# Fitting a minibinder to a bacterial hemerythrin family protein

This site on a bacterial hemerythrin family protein poses a mixed chemical problem: a binder must cover greasy helical surface while accommodating lysines, glutamines and the exposed backbone of nearby loops.

Target: MLNQPLIWDAKFEIGVEEIDQQHRFFLSLINRLSIELERNDNQKYLLALFSELNAYARFHFISEENIMLRAAYPNLEEHRRQHLELVEQLHAKEWKLRSRSSAEEGGHIVAFLVQWFLVHTSQEDKQFADFLLS

Starting 84-residue binder: QSFKEMQKIVKKKAKEYGLEKIIEVAPALLAVYYMKGIKEDIEDFMDQNEKALKSLREEYGLEGYSLEELREIVKKLIEEAVNQ

Modelled complex:
Amino acid sequence: MLNQPLIWDAKFEIGVEEIDQQHRFFLSLINRLSIELERNDNQKYLLALFSELNAYARFHFISEENIMLRAAYPNLEEHRRQHLELVEQLHAKEWKLRSRSSAEEGGHIVAFLVQWFLVHTSQEDKQFADFLLS
Amino acid sequence: QSFKEMQKIVKKKAKEYGLEKIIEVAPALLAVYYMKGIKEDIEDFMDQNEKALKSLREEYGLEGYSLEELREIVKKLIEEAVNQ
Repeated sequence: MLNQPLIWDAKFEIGVEEIDQQHRFFLSLINRLSIELERNDNQKYLLALFSELNAYARFHFISEENIMLRAAYPNLEEHRRQHLELVEQLHAKEWKLRSRSSAEEGGHIVAFLVQWFLVHTSQEDKQFADFLLS
Repeated sequence: QSFKEMQKIVKKKAKEYGLEKIIEVAPALLAVYYMKGIKEDIEDFMDQNEKALKSLREEYGLEGYSLEELREIVKKLIEEAVNQ
């Protein structure tokens, strides 16, 4: 059980304001999902939050890819592939969560999202930010 | 110490201990611990995240490990990554 909010830190910033704002909001959605999993008292609302998170992830990826496209980032297509892979994984996890009634079924989803968030921001998006400074 | 460095340590140690099946679980809980600032006592963290560990155990087909076995393995891997 995640019993404390996940806290935004300046070290997660990559230096592209639009992306940093969207990462902050994405983290807030992960926190809300974590809180509802701990409450375990409203499965309908939990699924609605996960659906919202999935929709926001797709929006965020399009926005990020557009920024990379405008900048002629040479690794754009690899970023698109990674984004599509996450979208597919989130769809599968959402479907599995809908087919089960236990909050314990969803605990791995938050851990997965947190790990994905850290890897994505600190490695892949930071690589793009470094490209912009070169 | 960055998350990337700690993740590498966890994966390396898991391989060294012959625990390749744990490579998906330990980094996921390390990420949660890292996002909380690595300030919590690790025993308290593991206790408070027992449901997440149980969920990860089921998700990755690790029922061959008891929950207590998996807890101690994951705890050890996280401690080693944090203390490097």

All structures and binding effects here are computed estimates, and none has been measured. Each step tests a binder mutation against the incumbent, the best design so far.

## Step 1: N49T

How does N49T change predicted affinity?

Result: It lowers it sharply. The binder's Asn49, on helix 3, only grazes target Met1 and Leu2, and the variant finds no reliable placement. Such faint contacts do not explain the loss.

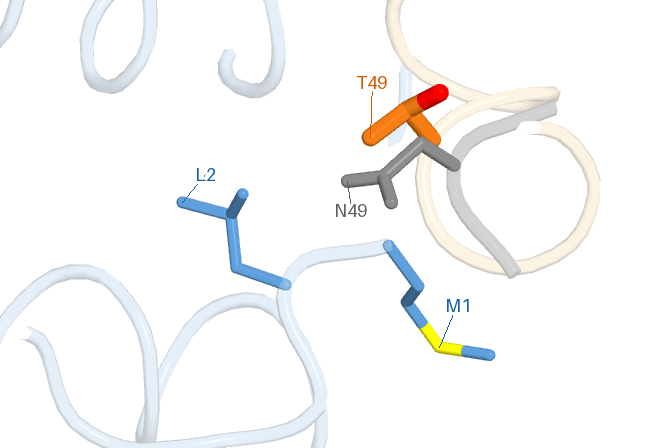
N49T overlaid on the earlier pose near Met1 and Leu2, with the old side chain gray, the new one orange and target residues blue. Throughout, dashed lines are the polar contacts of just the one model drawn; only those that persist from model to model count as bonds in the text.

## Step 2: E59R

Would I regret ordering E59R?

Result: Probably; predicted binding is far worse. On binder helix 3, Glu59 forms salt bridges with target Lys93 and Lys96 and a hydrogen bond with His108. Arginine reverses the charge, presumably repelling the lysines, and no credible complex emerges.

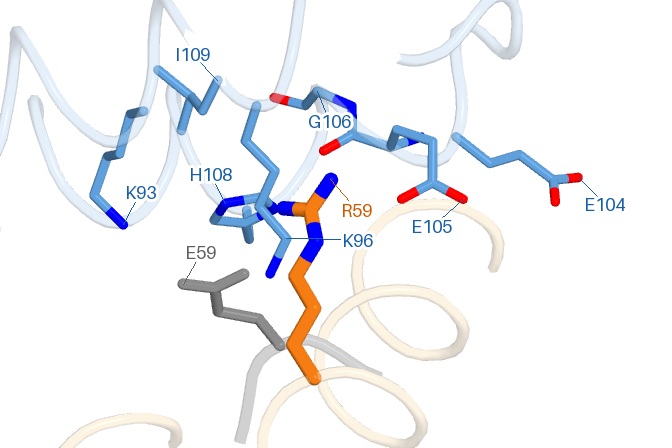
E59R overlaid on the earlier pose near target Lys93, Lys96 and His108.

## Step 3: A31E

True or false: A31E and the incumbent bind about equally?

Result: False; modelled binding is much weaker. Ala31, on binder helix 2, nestles against target Val114 and Gln115. Glutamate likely forces bulk and charge into a tight spot, and the docking becomes uncertain.

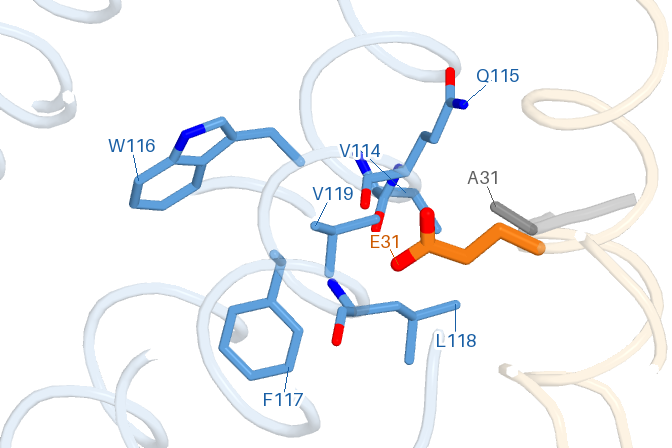
A31E overlaid on the earlier pose near target Val114 and Gln115.

## Step 4: F3W

What is the expected effect of F3W on binding?

Result: A large loss. Phe3, on binder helix 1, rests against target Gln115 and Leu118. Tryptophan yields no dependable arrangement, perhaps because its double ring is too wide.

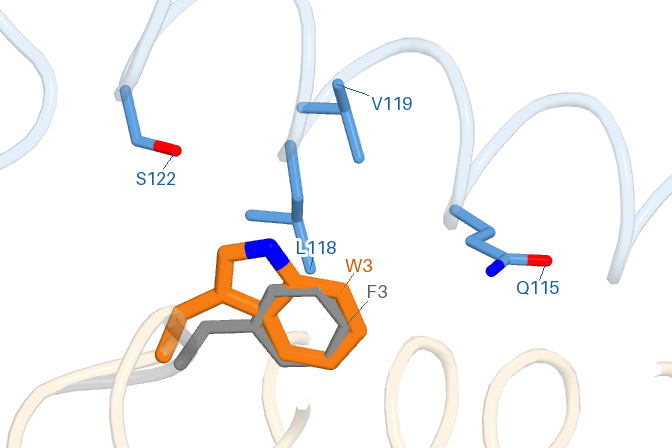
F3W beside target Gln115, Leu118 and Val119.

## Step 5: A31V

Is A31V predicted to bind more strongly?

Result: No, far more weakly, and its placement is unresolved. Valine is uncharged yet fares badly like glutamate, suggesting that the space against target Val114 and Gln115 admits little beyond alanine's methyl group.

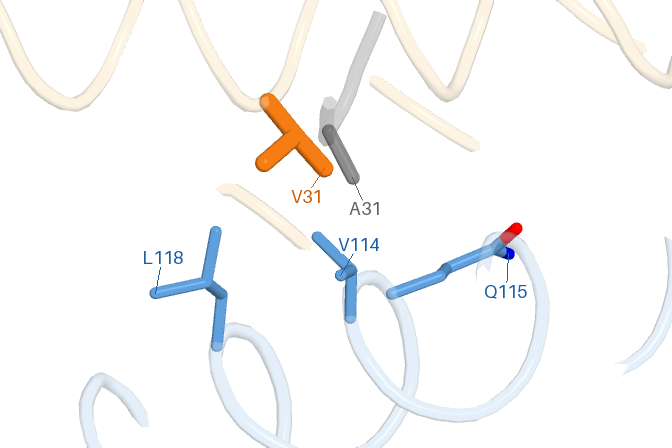
A31V beside target Val114, Gln115 and Leu118.

## Step 6: F3Y

How does F3Y change predicted affinity?

Result: It raises it. Tyrosine keeps phenylalanine's packing against target Gln115 and Leu118 and adds a hydrogen bond to Gln115. A hydroxyl on the same ring seems to suit this partly polar patch. F3Y joins the incumbent.

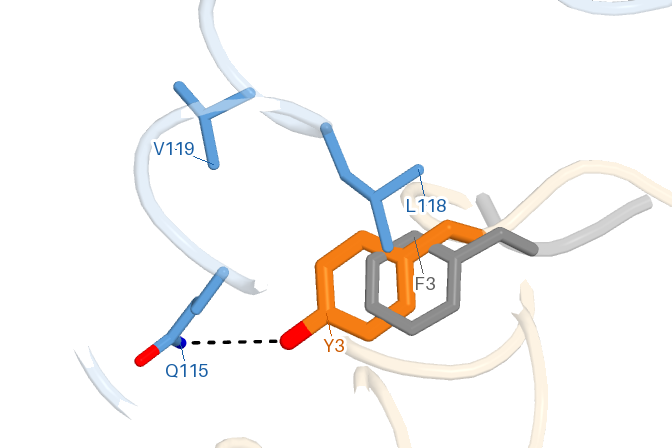
F3Y beside target Gln115, Leu118 and Val119.

## Step 7: S55L

Would I regret ordering S55L?

Result: Probably; computed binding falls steeply. Ser55, on binder helix 3, hydrogen-bonds to the backbone of target Gly107 and His108. Leucine has no hydroxyl and needs more room, which may be why no convincing complex forms.

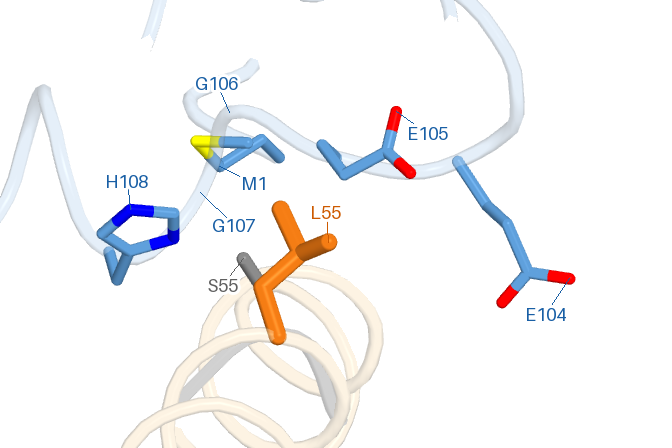
S55L overlaid on the earlier pose near target Gly107 and His108.

## Step 8: L56Q

True or false: L56Q and the incumbent bind about equally?

Result: False; the variant is predicted to bind far worse. Glutamine still lies against target His108, as leucine does, but binder Tyr34 loses target Phe12 and Ser55 loses its packing on Gly107, while Ala28 gains Ala111. A nonpolar side chain may seat helix 3 better.

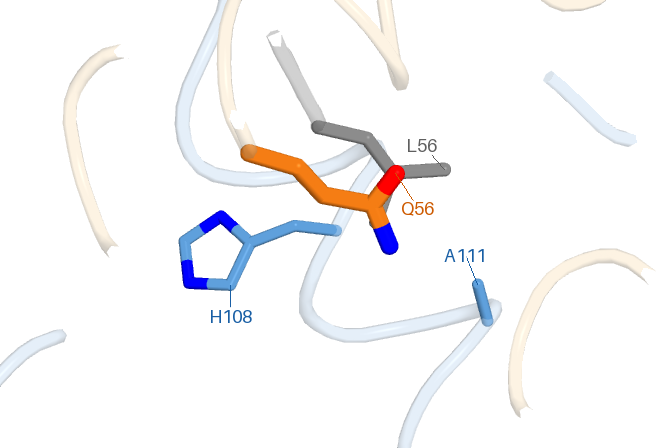
L56Q beside target His108 and Ala111.

## Step 9: Y3T

What is the expected effect of Y3T on binding?

Result: A steep decline, with no trustworthy docking. Threonine retains a hydroxyl but is probably too short to reproduce tyrosine's hydrogen bond to target Gln115 or its cover over Leu118.

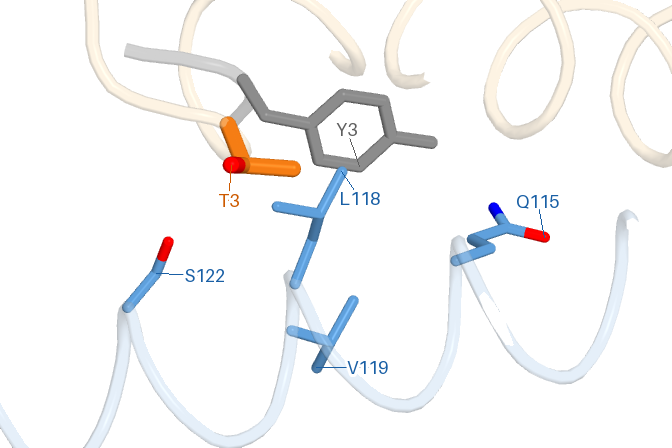
Y3T overlaid on the earlier pose near target Gln115 and Leu118.

## Step 10: M35R

Is M35R predicted to bind more strongly?

Result: No, much more weakly. Met35, on binder helix 2, fills a hydrophobic pocket of target Leu6, Phe12, Leu27, Val114, Phe117 and Leu118. Burying arginine's charge there is presumably costly, and the variant has no clear position.

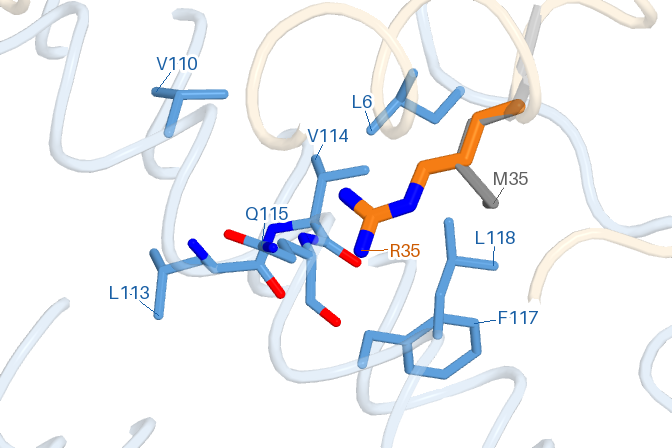
M35R overlaid on the earlier pose near target Leu6, Val114, Phe117 and Leu118.

## Step 11: A52L

How does A52L change predicted affinity?

Result: It raises it. On binder helix 3, Ala52 touches only target Gly107, whereas leucine also reaches Ala111, though binder Val32 loses Val114. Leucine plausibly fills space left by these small target residues. A52L is carried forward.

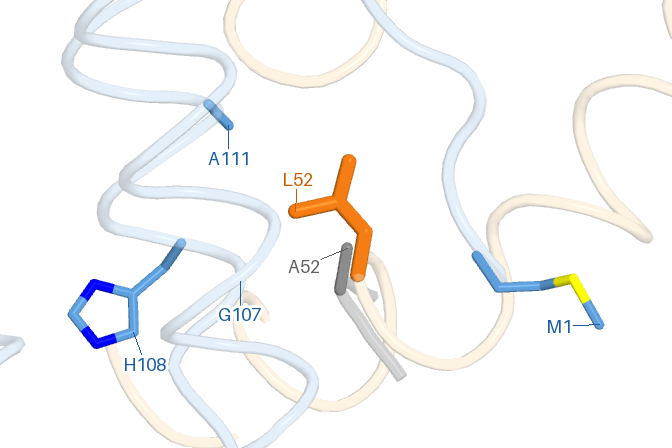
A52L beside target Gly107, His108 and Ala111.

## Step 12: E59S

Would I regret ordering E59S?

Result: Probably; modelled binding is far poorer. Serine gives up the salt bridges to target Lys93 and Lys96 and bonds to the backbone of Glu104 and Gly107. The binder shifts, gaining hydrogen bonds elsewhere but losing packing through its Val32, Met35 and Leu52. The new bonds apparently cannot compensate.

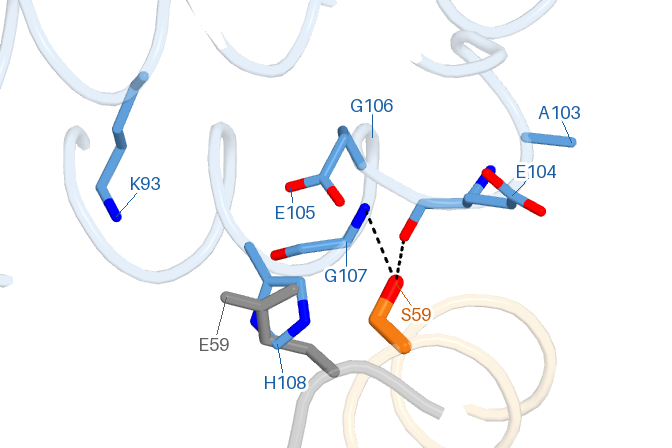
E59S near target Lys93, Glu104, Gly107 and His108.

## Step 13: N49T

True or false: N49T, on the current incumbent, leaves binding about equal?

Result: False; predicted binding is weaker. Asn49 has no stable target contact here, threonine just brushes target Met1, and binder Lys36 gains a bond to the backbone of target Leu2. The contacts leave this unexplained, though threonine's branching can strain a helix.

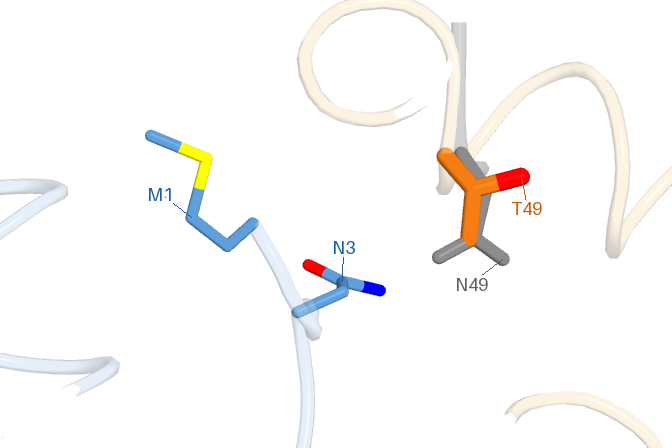
N49T beside target Met1 and Asn3.

## Step 14: K36Y

What is the expected effect of K36Y on binding?

Result: An improvement. Lys36, on binder helix 2, hardly reaches target Gln4 and Leu6. Tyrosine lies against Asn3, Gln4 and Leu6, hydrogen-bonding to Asn3 and the backbone of Asn3 and Gln4. Binder Val32 regains target Val114, while Leu52 loses Ala111. A ring with a polar tip seems well matched to this loop, and K36Y is kept.

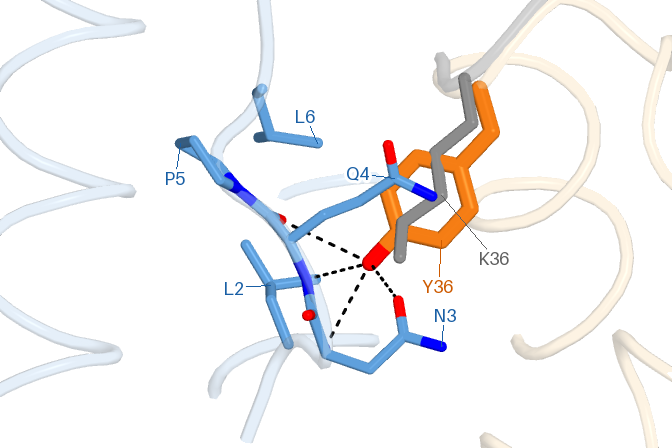
K36Y beside target Asn3, Gln4 and Leu6.

## Step 15: E58Q

Is E58Q predicted to bind more strongly?

Result: No, it appears comparable. Glu58, on binder helix 3, skims target Glu105, and glutamine hydrogen-bonds to it. An exposed bond may gain little over bonding to water. The incumbent keeps Glu58.

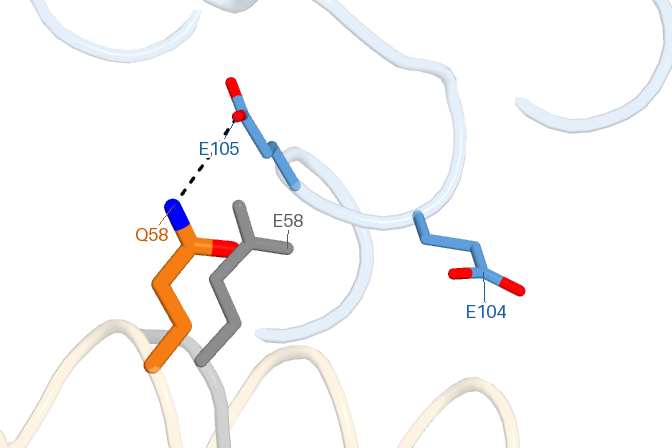
E58Q beside target Glu104 and Glu105.

## Step 16: L52G

How does L52G change predicted affinity?

Result: It lowers it greatly, leaving the binder's placement in doubt. Glycine removes the side chain resting on target Gly107, and its flexibility may also loosen helix 3.

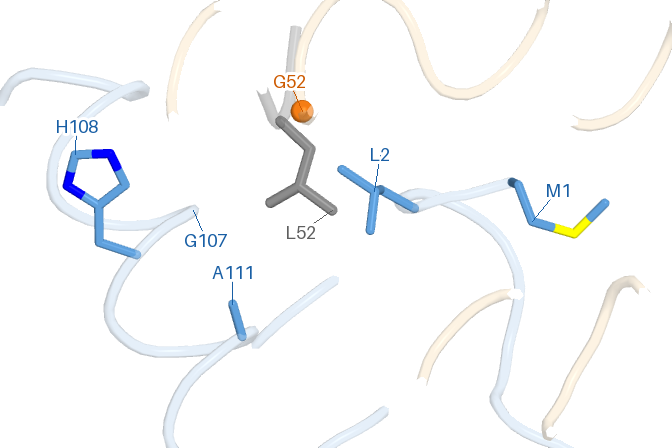
L52G near target Gly107, His108 and Ala111.

## Step 17: E59D

Would I regret ordering E59D?

Result: Probably; expected binding is much worse. Aspartate keeps the charge but misses target Lys93 and Lys96, bonding instead to the backbone of Glu105 and His108. Binder Met35, Tyr36 and Ser55 also lose contacts. Glutamate's extra methylene seems necessary for reach.

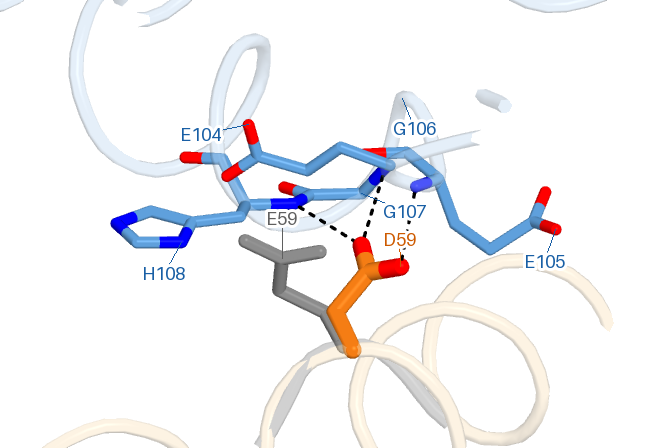
E59D near target Glu105 and His108, with the old binder overlaid on the new pose.

## Step 18: L52F

True or false: L52F and the incumbent bind about equally?

Result: False; computed binding is far weaker. Phenylalanine adds target Met1, Val110 and Ala111 to leucine's contact with Gly107. However, binder Tyr3 and Ala31 stop packing against target Gln115, and Val32 loses Val114. The ring may wedge the surfaces apart.

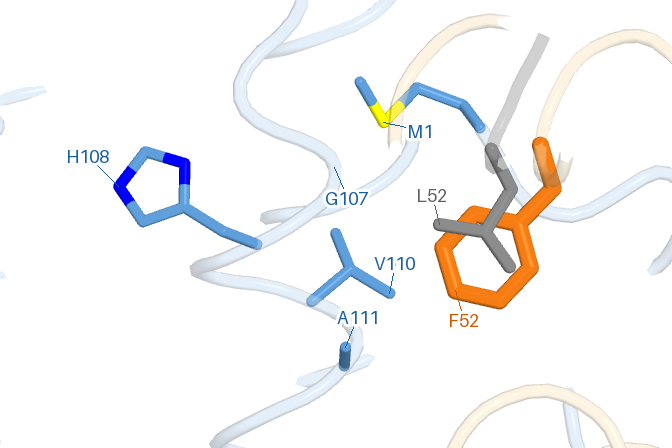
L52F beside target Met1, Gly107, Val110 and Ala111.

## Step 19: E59N

What is the expected effect of E59N on binding?

Result: A large drop, with no reliable complex. Asparagine lacks both the charge and the length that glutamate appears to need for pairing with target Lys93 and Lys96.

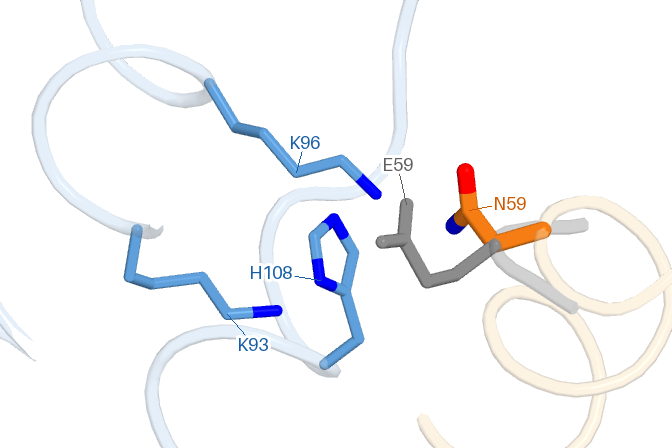
E59N overlaid on the earlier pose near target Lys93, Lys96 and His108.

## The resulting design

The best design carries F3Y + K36Y + A52L. It is predicted to bind far better than the start, with a confidently modelled interface.

Final binder: QSYKEMQKIVKKKAKEYGLEKIIEVAPALLAVYYMYGIKEDIEDFMDQNEKLLKSLREEYGLEGYSLEELREIVKKLIEEAVNQ

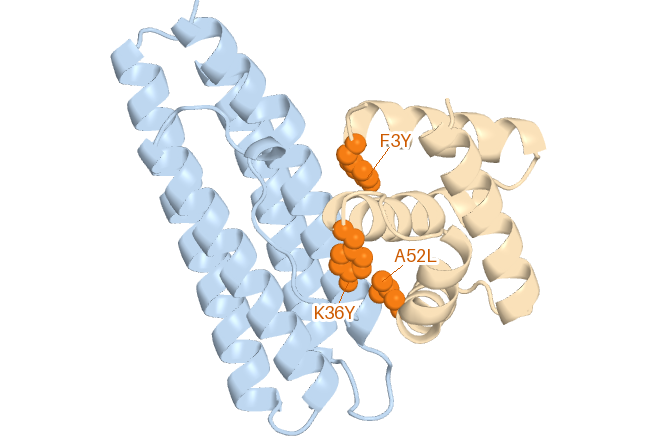
The final complex, with the target pale blue, the binder pale orange and the mutated side chains as orange spheres.

## What does this target want from a binder?

The predictions favor a nonpolar center: binder Met35 in the pocket around target Phe12 and Phe117, with tiny Ala31 against Val114. At the polar margins they favor tyrosines that both pack and hydrogen-bond, binder Tyr3 at target Gln115 and Tyr36 at Asn3 and Gln4.

Along binder helix 3, they favor medium-sized Leu52 over target Gly107, small Ser55 bonding to the backbone, nonpolar Leu56 against His108, and Glu59, long and negative enough to pair with Lys93 and Lys96.

In the binder, they disfavor charge at 35, extra bulk at 31 or 55, tryptophan or threonine at 3, glycine or phenylalanine at 52, glutamine at 56, threonine at 49, and every replacement tried at 59. Added contacts seem to help only when the rest of the interface stays largely seated.